# Binding a Hydrophobic Patch Among Charged Residues

How does a small protein cover exposed leucines when arginine, lysine and glutamate sit right beside them? Burying nonpolar surface is generally favorable, but taking water away from a charge is costly unless a polar partner replaces it. That was the problem posed by a largely helical site on a bacterial putative restriction endonuclease domain-containing protein. All structures and effects on binding described here were computed rather than measured.

The target sequence: MVTQLDTIATPEIIYPESDGQPMADNTLQFRWITTIKANLDWLFAKDNQVFVAGDLLWYPIEGNNQKRQAPDVMVVFGRPKGDRGSYQQWKEGNIPPQVVFEILSPGNTRKEMSRKLLFYERHGVEEYYIYDPDNNELTGLLRTDEGLTPIEEINHWVSPRLGIRFEMAEPELLLYHPNGDRFSTYTEEREKAEQERQRADRLAAKLRELGIDNWDQL

The starting minibinder, 87 residues long: MDEDDDDEMFSRRWWRRYAFLRDNRRALDRVLERRGAGDVFFPDGLTDVDRVSENYRRVVEEFRRRGYITDEDARELIEAMEAGERR

The binder's first helix laid Trp14, Trp15 and Tyr18 around the target's Leu117, while its Arg22 and Arg26 paired with the target's Glu121. An N-terminal loop supplied hydrophobic side chains, and an acidic central loop faced the target's Arg110, Lys111 and Arg115.

A script chose the edits, and each mutant was made from and compared with the working design, the best one so far. Residues numbered above 100 are the target's, and the others are the binder's unless stated otherwise.

## The charged rim

Mutant p.Met9Arg/p.Arg26Gln/p.Asp50Met ranked far worse than the starting design. Arg9 found a salt bridge to Asp132 but gave up methionine's packing against Arg110 and Met113. Neutral Gln26 lost both the bridge to Glu121 and a hydrogen bond to the Glu146 backbone, and Met50 could not pair with Arg110. Any of these losses could have contributed.

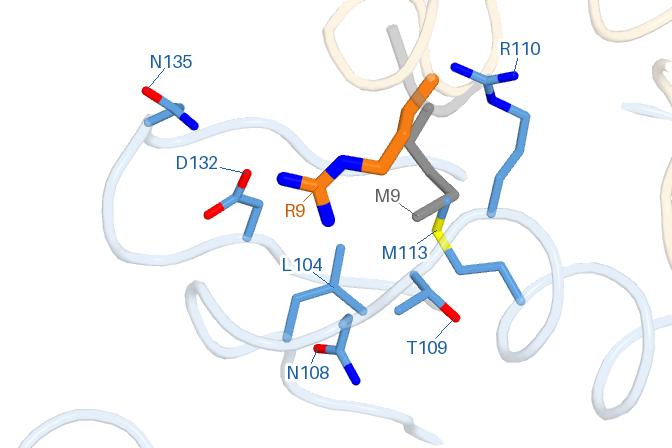
The p.Met9Arg edit, old side chain in gray and new in orange, with target residues including Arg110, Met113 and Asp132 in blue. Only one of the repeated predictions is pictured each time, with dashes for its possible hydrogen bonds; the text goes by what most predictions agree on, which may be fewer bonds.

With p.Asp5Val/p.Arg25Gly/p.Asp48Glu, predicted affinity was lower. Loop position 5 had no lasting contact either way, and the longer Glu48 added a salt bridge to Lys111. However, Gly25 and Thr47 no longer rested on Leu118, and Arg22 lost its bridge to Glu121. Glycine may also have made the helix less stable.

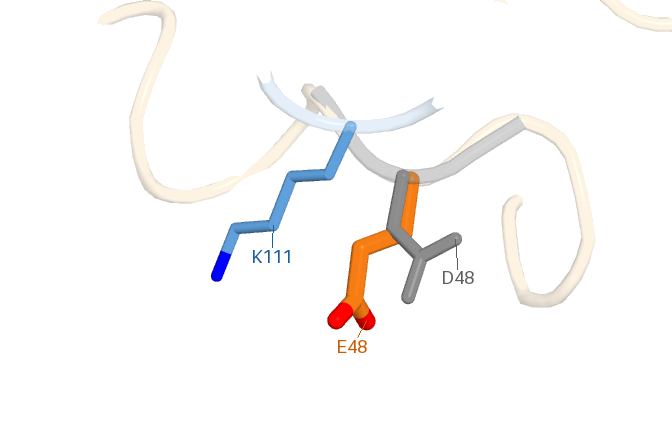
The p.Asp48Glu edit beside the target's Lys111.

The combination p.Asp4Ser/p.Arg22Lys/p.Arg25Lys was a poorer predicted binder. Position 4 stayed out of the interface, while Lys22 kept the bridge to Glu121 and reached the Glu146 backbone. Lys25 left Leu118, though, and the unedited Arg26 lost its own bridge to Glu121. Conserving the helix's charges had not conserved its contacts.

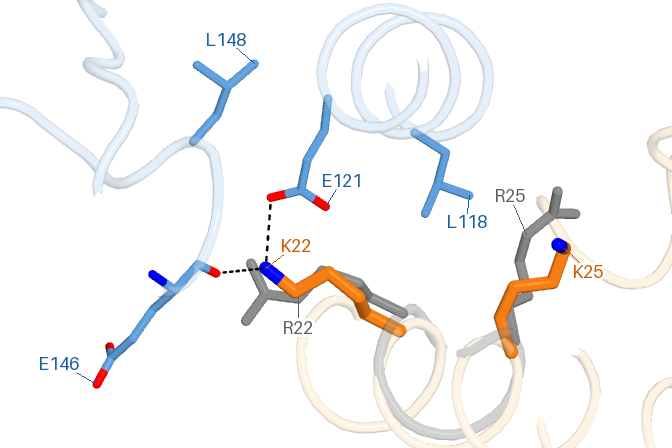
The p.Arg22Lys/p.Arg25Lys edits with the target's Leu118, Glu121, Glu146 and Leu148.

In the central loop, p.Asp44Tyr ranked about level with the working design and was not kept. Aspartate had formed salt bridges with Lys111 and Arg115, whereas tyrosine found no regular partner. Packing on Leu118 also thinned, although the Glu8 backbone gained a hydrogen bond to Arg110. The contacts did not explain why these losses cost so little.

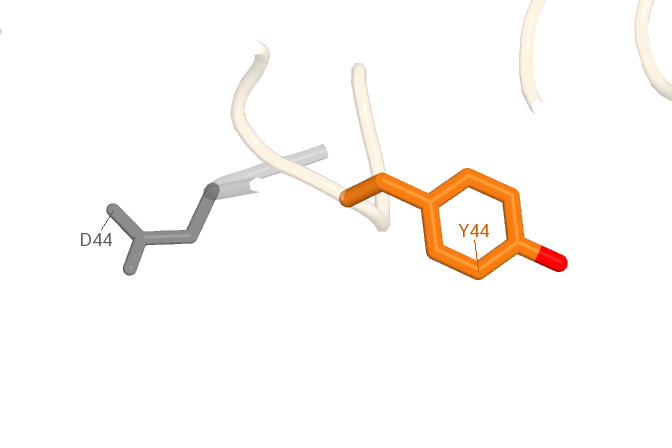
The p.Asp44Tyr edit, with the old binder overlaid on the new pose and no target residue near enough to draw.

Predicted affinity was essentially unchanged by p.Asp5Glu, which was also set aside. Neither acid engaged the target consistently, so an extra methylene presumably had little to act on. Thr47 came off Leu118 without an evident penalty.

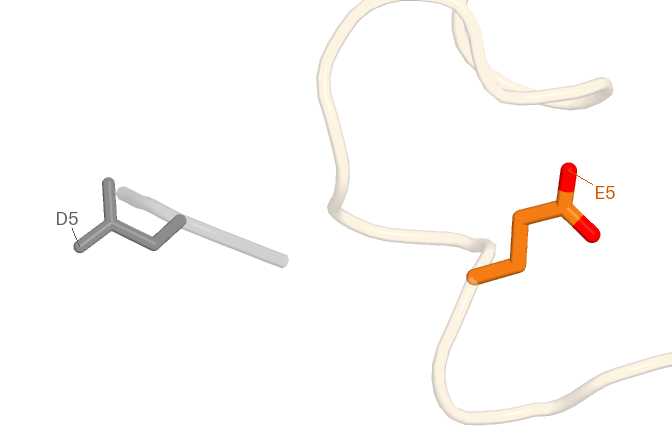
The p.Asp5Glu edit, with the old binder superimposed on the new pose and no target residue within drawing range.

On the first helix, p.Asp29Trp scored about the same as the working design and was not adopted. Aspartate had only grazed Arg122, and tryptophan settled against it. Aromatic rings often pair well with arginine, but this added contact brought no predicted benefit.

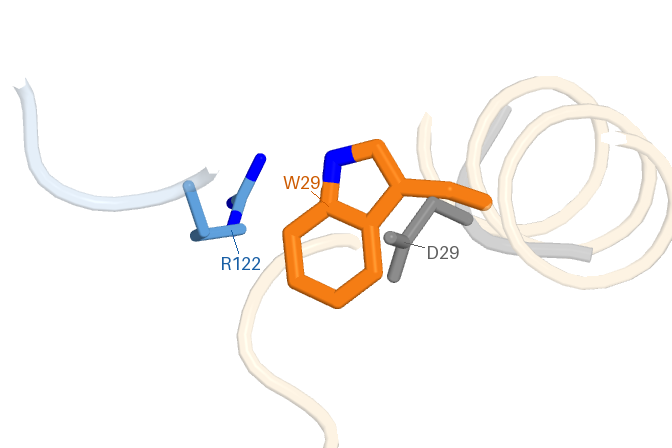
The p.Asp29Trp edit next to the target's Arg122.

## The N-terminal loop, the first helix and their neighbors

Mutant p.Met9Asp was expected to be a weaker binder. Aspartate made a salt bridge to Arg110 in place of methionine's packing on Arg110 and Met113, and Thr47 slipped off Leu118. A short, strongly hydrated acid was probably a poor substitute for a flexible nonpolar chain, even beside a positive charge.

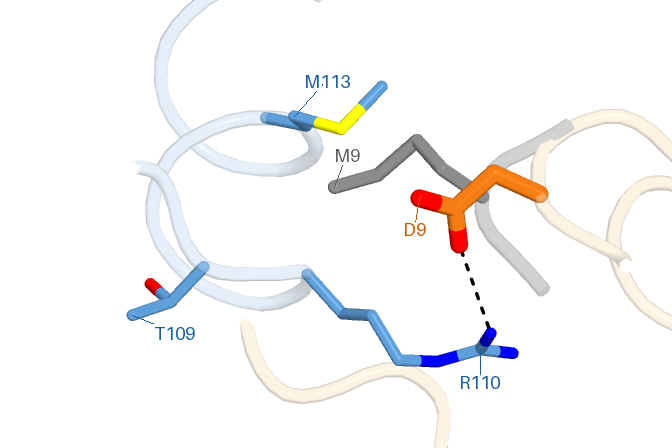
The p.Met9Asp edit with the target's Thr109, Arg110 and Met113.

Next, p.Phe10Tyr/p.Arg22Lys/p.Arg26Leu scored far below the working design. Tyr10 stayed on Ile130 while exchanging Thr139 for Met113, and Lys22 still paired with Glu121. Leu26 retained neither of arginine's links, to Glu121 or to the Glu146 backbone. Both mutants lacking Arg26 had now fallen steeply, which suggested that it mattered, although neither isolated it.

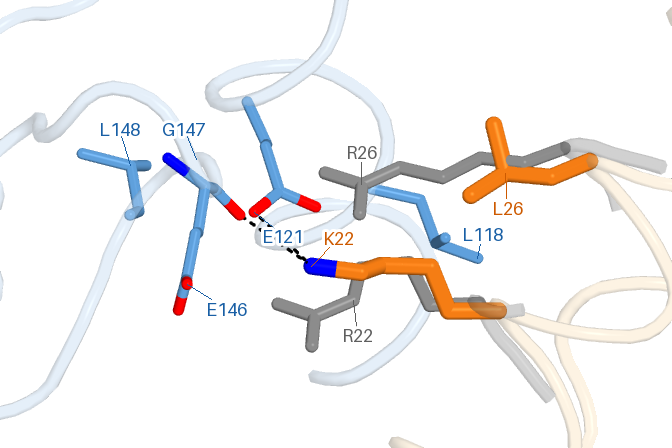
The p.Arg22Lys/p.Arg26Leu edits with target residues including Leu118, Glu121 and Glu146.

The single edit p.Arg22Asn gave a much poorer predicted binder. Asparagine still lay against Leu118 and even hydrogen-bonded to Glu121, but the salt bridge was gone. With no other contact changes, the likeliest reading was that this helix position needed a long, positively charged side chain opposite the glutamate.

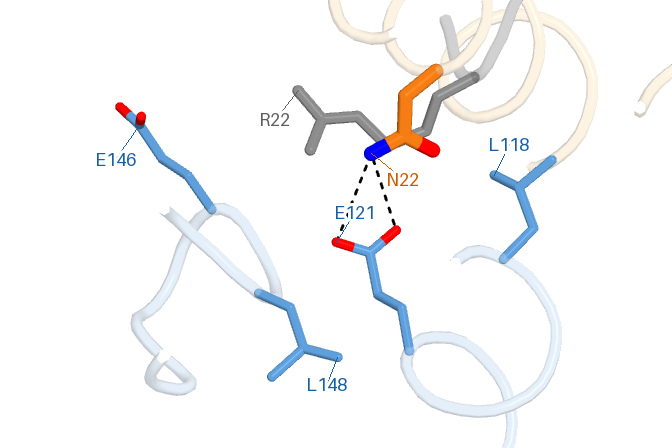
The p.Arg22Asn edit among the target's Leu118, Glu121, Glu146 and Leu148.

For p.Asp4Val/p.Trp15Val/p.Arg25Met, predicted affinity was far lower. Val4 remained unengaged, and Met25 preserved the contact with Leu118. Trp15 had spanned Leu117, Leu141 and Pro150, of which valine reached only the proline. Uncovering that hydrophobic surface seemed the main cost, despite new hydrogen bonds elsewhere, but the edit was not tested alone.

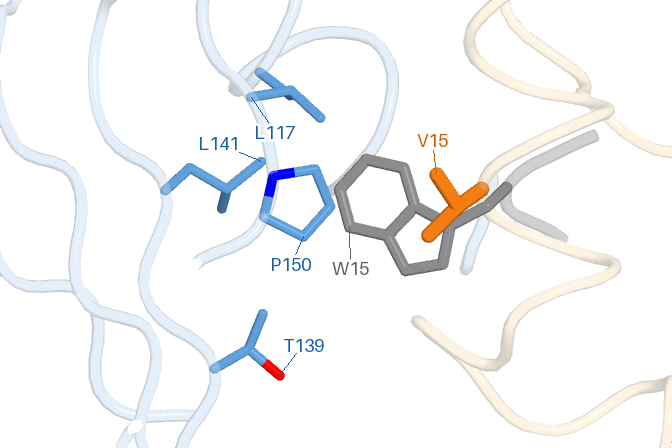
The p.Trp15Val edit with the target's Leu117, Thr139, Leu141 and Pro150.

Mutant p.Asp5Glu/p.Arg25Leu/p.Val49Glu ranked worse. Glu5 again had no partner, and Leu25 stayed on Leu118. Where valine had made only glancing contact, Glu49 pressed against Arg110 and Lys111 and hydrogen-bonded to Ser114. Meanwhile Thr47 lost its backbone hydrogen bond to Ser114 and its packing on Arg115, and Arg22 lost its bridge to Glu121. The central loop's new contacts may have displaced more useful ones.

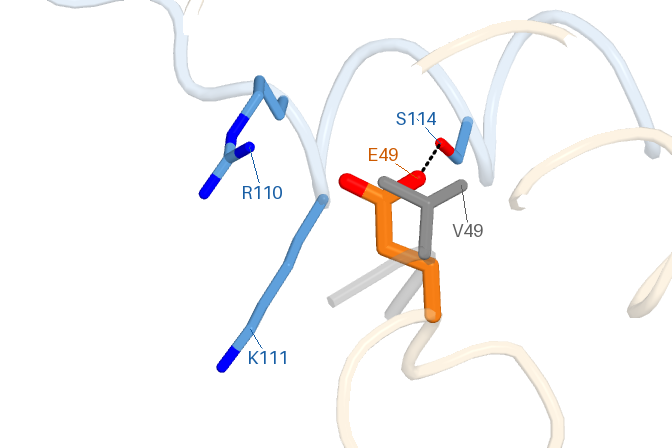
The p.Val49Glu edit beside the target's Arg110, Lys111 and Ser114.

A weaker binder was expected from p.Phe10Asn. The phenyl ring had covered Ile130 and Thr139 on the target's strands, and the small, polar asparagine held on to neither. Met9 shifted from Arg110 to Ile130, apparently without making up for the ring. The starting sequence was still the working design.

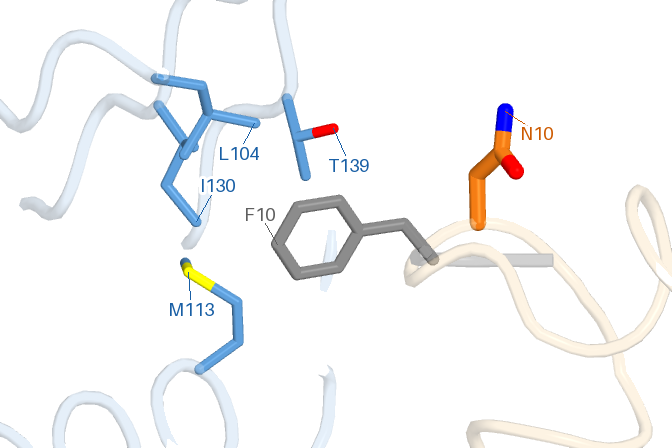
The p.Phe10Asn edit with the target's Leu104, Met113, Ile130 and Thr139.

## The loops flanking the target helix

Mutant p.Phe41Glu/p.Thr47Val/p.Gly84Ala was a better predicted binder and became the working design. Phe41 had merely brushed the target's Gln66, whereas Glu41 hydrogen-bonded to the target's Asn64 and formed a salt bridge with its Lys67. Val47 kept threonine's contacts, including the backbone hydrogen bond to Ser114, and added packing on Lys111. Ala84, in the third helix, stayed off the target, while Leu21 and Arg22 eased away from Leu118.

Replacing threonine's hydroxyl with a methyl plausibly suited the hydrocarbon stems of Lys111 and Arg115, just as glutamate suited its polar neighbors. The edits arrived together, however, so none could take the credit alone.

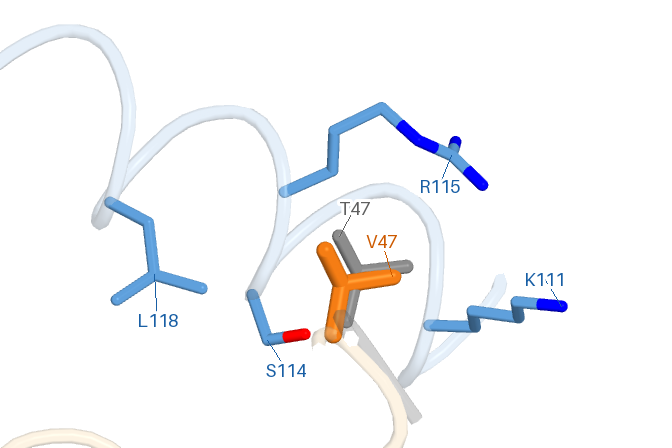
The p.Thr47Val edit with the target's Lys111, Ser114, Arg115 and Leu118.

On that background, p.Met9Phe/p.Arg25Leu/p.Asp50Glu scored below the working design. Phe9 extended methionine's footprint to Leu104, Asn108 and Thr109, and Leu25 maintained contact with Leu118. Glu50, although still acidic, lost the salt bridge to Arg110. That pairing may have depended on aspartate's shorter reach, though the other edits could also have carried a cost.

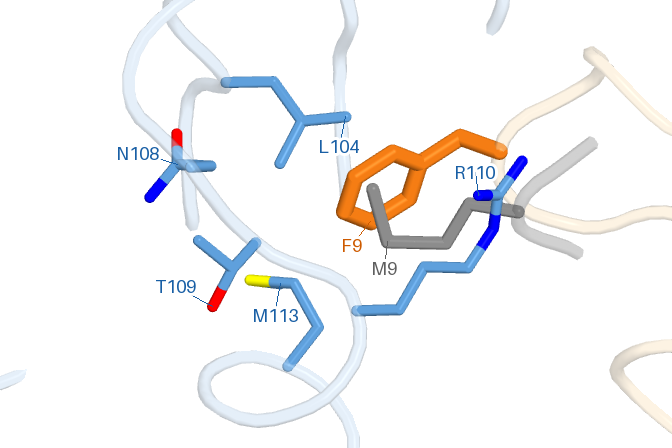
The p.Met9Phe edit among the target's Leu104, Asn108, Thr109, Arg110 and Met113.

## The aromatic face and the periphery

Predicted affinity was lower with p.Tyr18Ile. Tyrosine had lain across Leu117 and Leu118, while isoleucine touched Ser114 and Leu117. Leu21 moved back onto Leu118, but Val47 lost its backbone hydrogen bond to Ser114. A broad ring probably covered the adjacent leucines better than a short, branched side chain could.

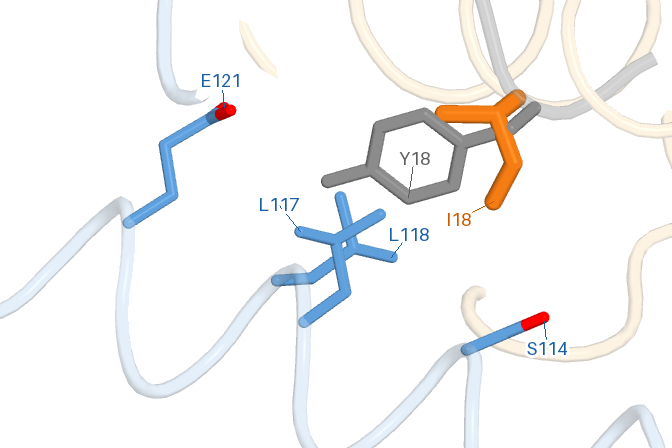
The p.Tyr18Ile edit with the target's Ser114, Leu117, Leu118 and Glu121.

In the third helix, p.Ala84Asp ranked about the same, so alanine stayed. Neither residue made sustained contact with the target. This tolerance hinted that the earlier gain had come from position 41, position 47 or both, although glycine was never restored to check.

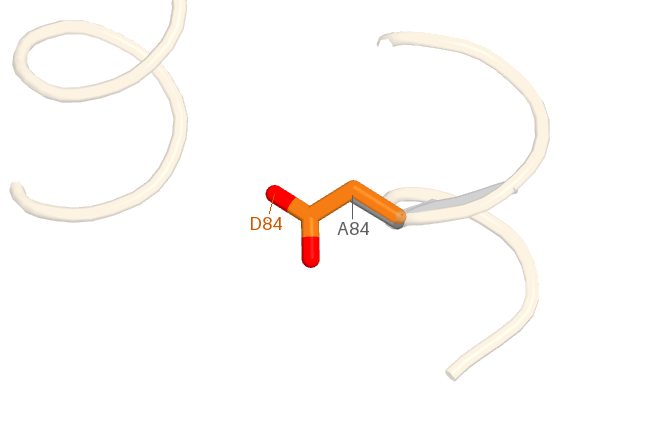
The p.Ala84Asp edit, with no target residue close enough to show.

Mutant p.Trp14Phe was expected to be a stronger binder, and the edit was carried forward. In the working design, tryptophan had rested on Ser114 and Leu117, whereas phenylalanine lay against Arg110 and Leu117. Tyr18 took up Ser114, Met9 reached Leu104, and Arg22 hydrogen-bonded to the Leu148 backbone. The smaller ring may have let its neighbors settle more closely, outweighing the loss of Glu41's bridge to the target's Lys67 and of a hydrogen bond from the Asp7 backbone to Arg110.

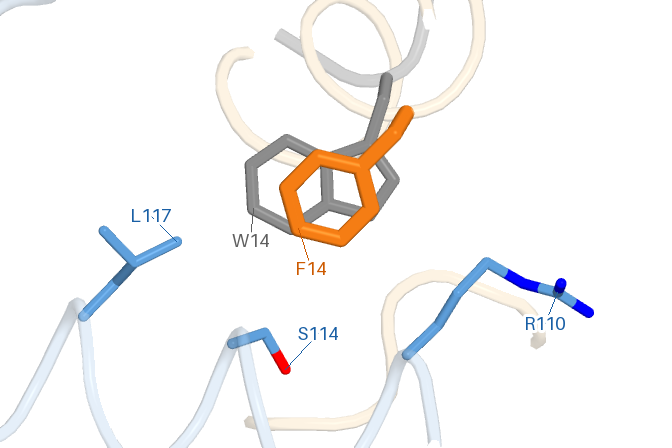
The p.Trp14Phe edit beside the target's Arg110, Ser114 and Leu117.

Against this working design, p.Glu8Lys/p.Leu21Phe/p.Asp50Thr ranked far worse. Lys8 removed a negative charge near Glu137 and made a backbone hydrogen bond to Arg110, while Phe21 sat more fully on Leu118. Yet Thr50 lost the salt bridge to Arg110, Arg22 lost its bridge to Glu121, and Arg25 left Leu118. The broken charge pairs offered a plausible explanation, without singling out any edit.

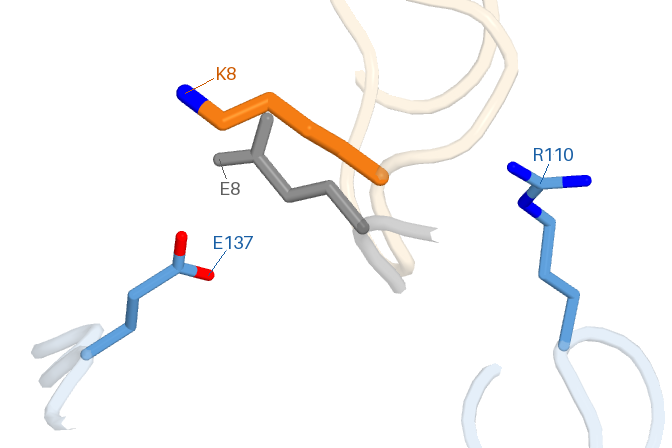
The p.Glu8Lys edit with the target's Arg110 and Glu137.

## The whole interface

The best design overall carried p.Trp14Phe/p.Phe41Glu/p.Thr47Val/p.Gly84Ala. It ranked far better than the start, and its interface was predicted with confidence.

Its sequence: MDEDDDDEMFSRRFWRRYAFLRDNRRALDRVLERRGAGDVEFPDGLVDVDRVSENYRRVVEEFRRRGYITDEDARELIEAMEAAERR

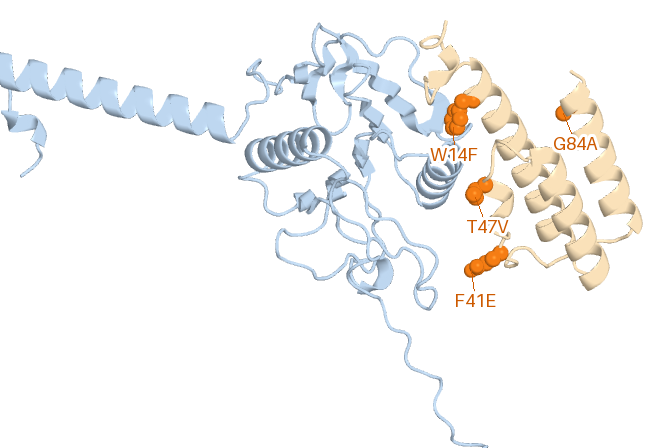
The final complex, with the target in pale blue, the binder in pale orange and side chains that differ from the start as orange spheres.

What did this target want from a binder? The predictions favored an aromatic helix face fitted around the target's Leu117 and Leu118: phenylalanine rather than tryptophan at binder position 14, a large Trp15 reaching Leu141 and Pro150, and Tyr18 across the adjacent leucines. Beside it, they favored nonpolar Met9 and Phe10 over the region around the target's Met113 and Ile130.

Around that center, the preferred designs placed Arg22 and Arg26 opposite the target's Glu121, Arg25 along Leu118, and Asp50 opposite Arg110. The case was clearest for Arg22, since the others were changed only in combination. Glu41 near the target's Asn64 and Val47 against its Lys111 and Arg115 were favored jointly, while positions 5, 29, 44 and 84 tolerated the single edits tried.

The predictions argued against putting small or charged residues in place of the hydrophobic anchors, neutralizing the arginines facing Glu121, or giving up Asp50. They also discouraged judging an edit by its new contacts alone, because several mutants gained a salt bridge, lost established packing or pairing, and ranked worse.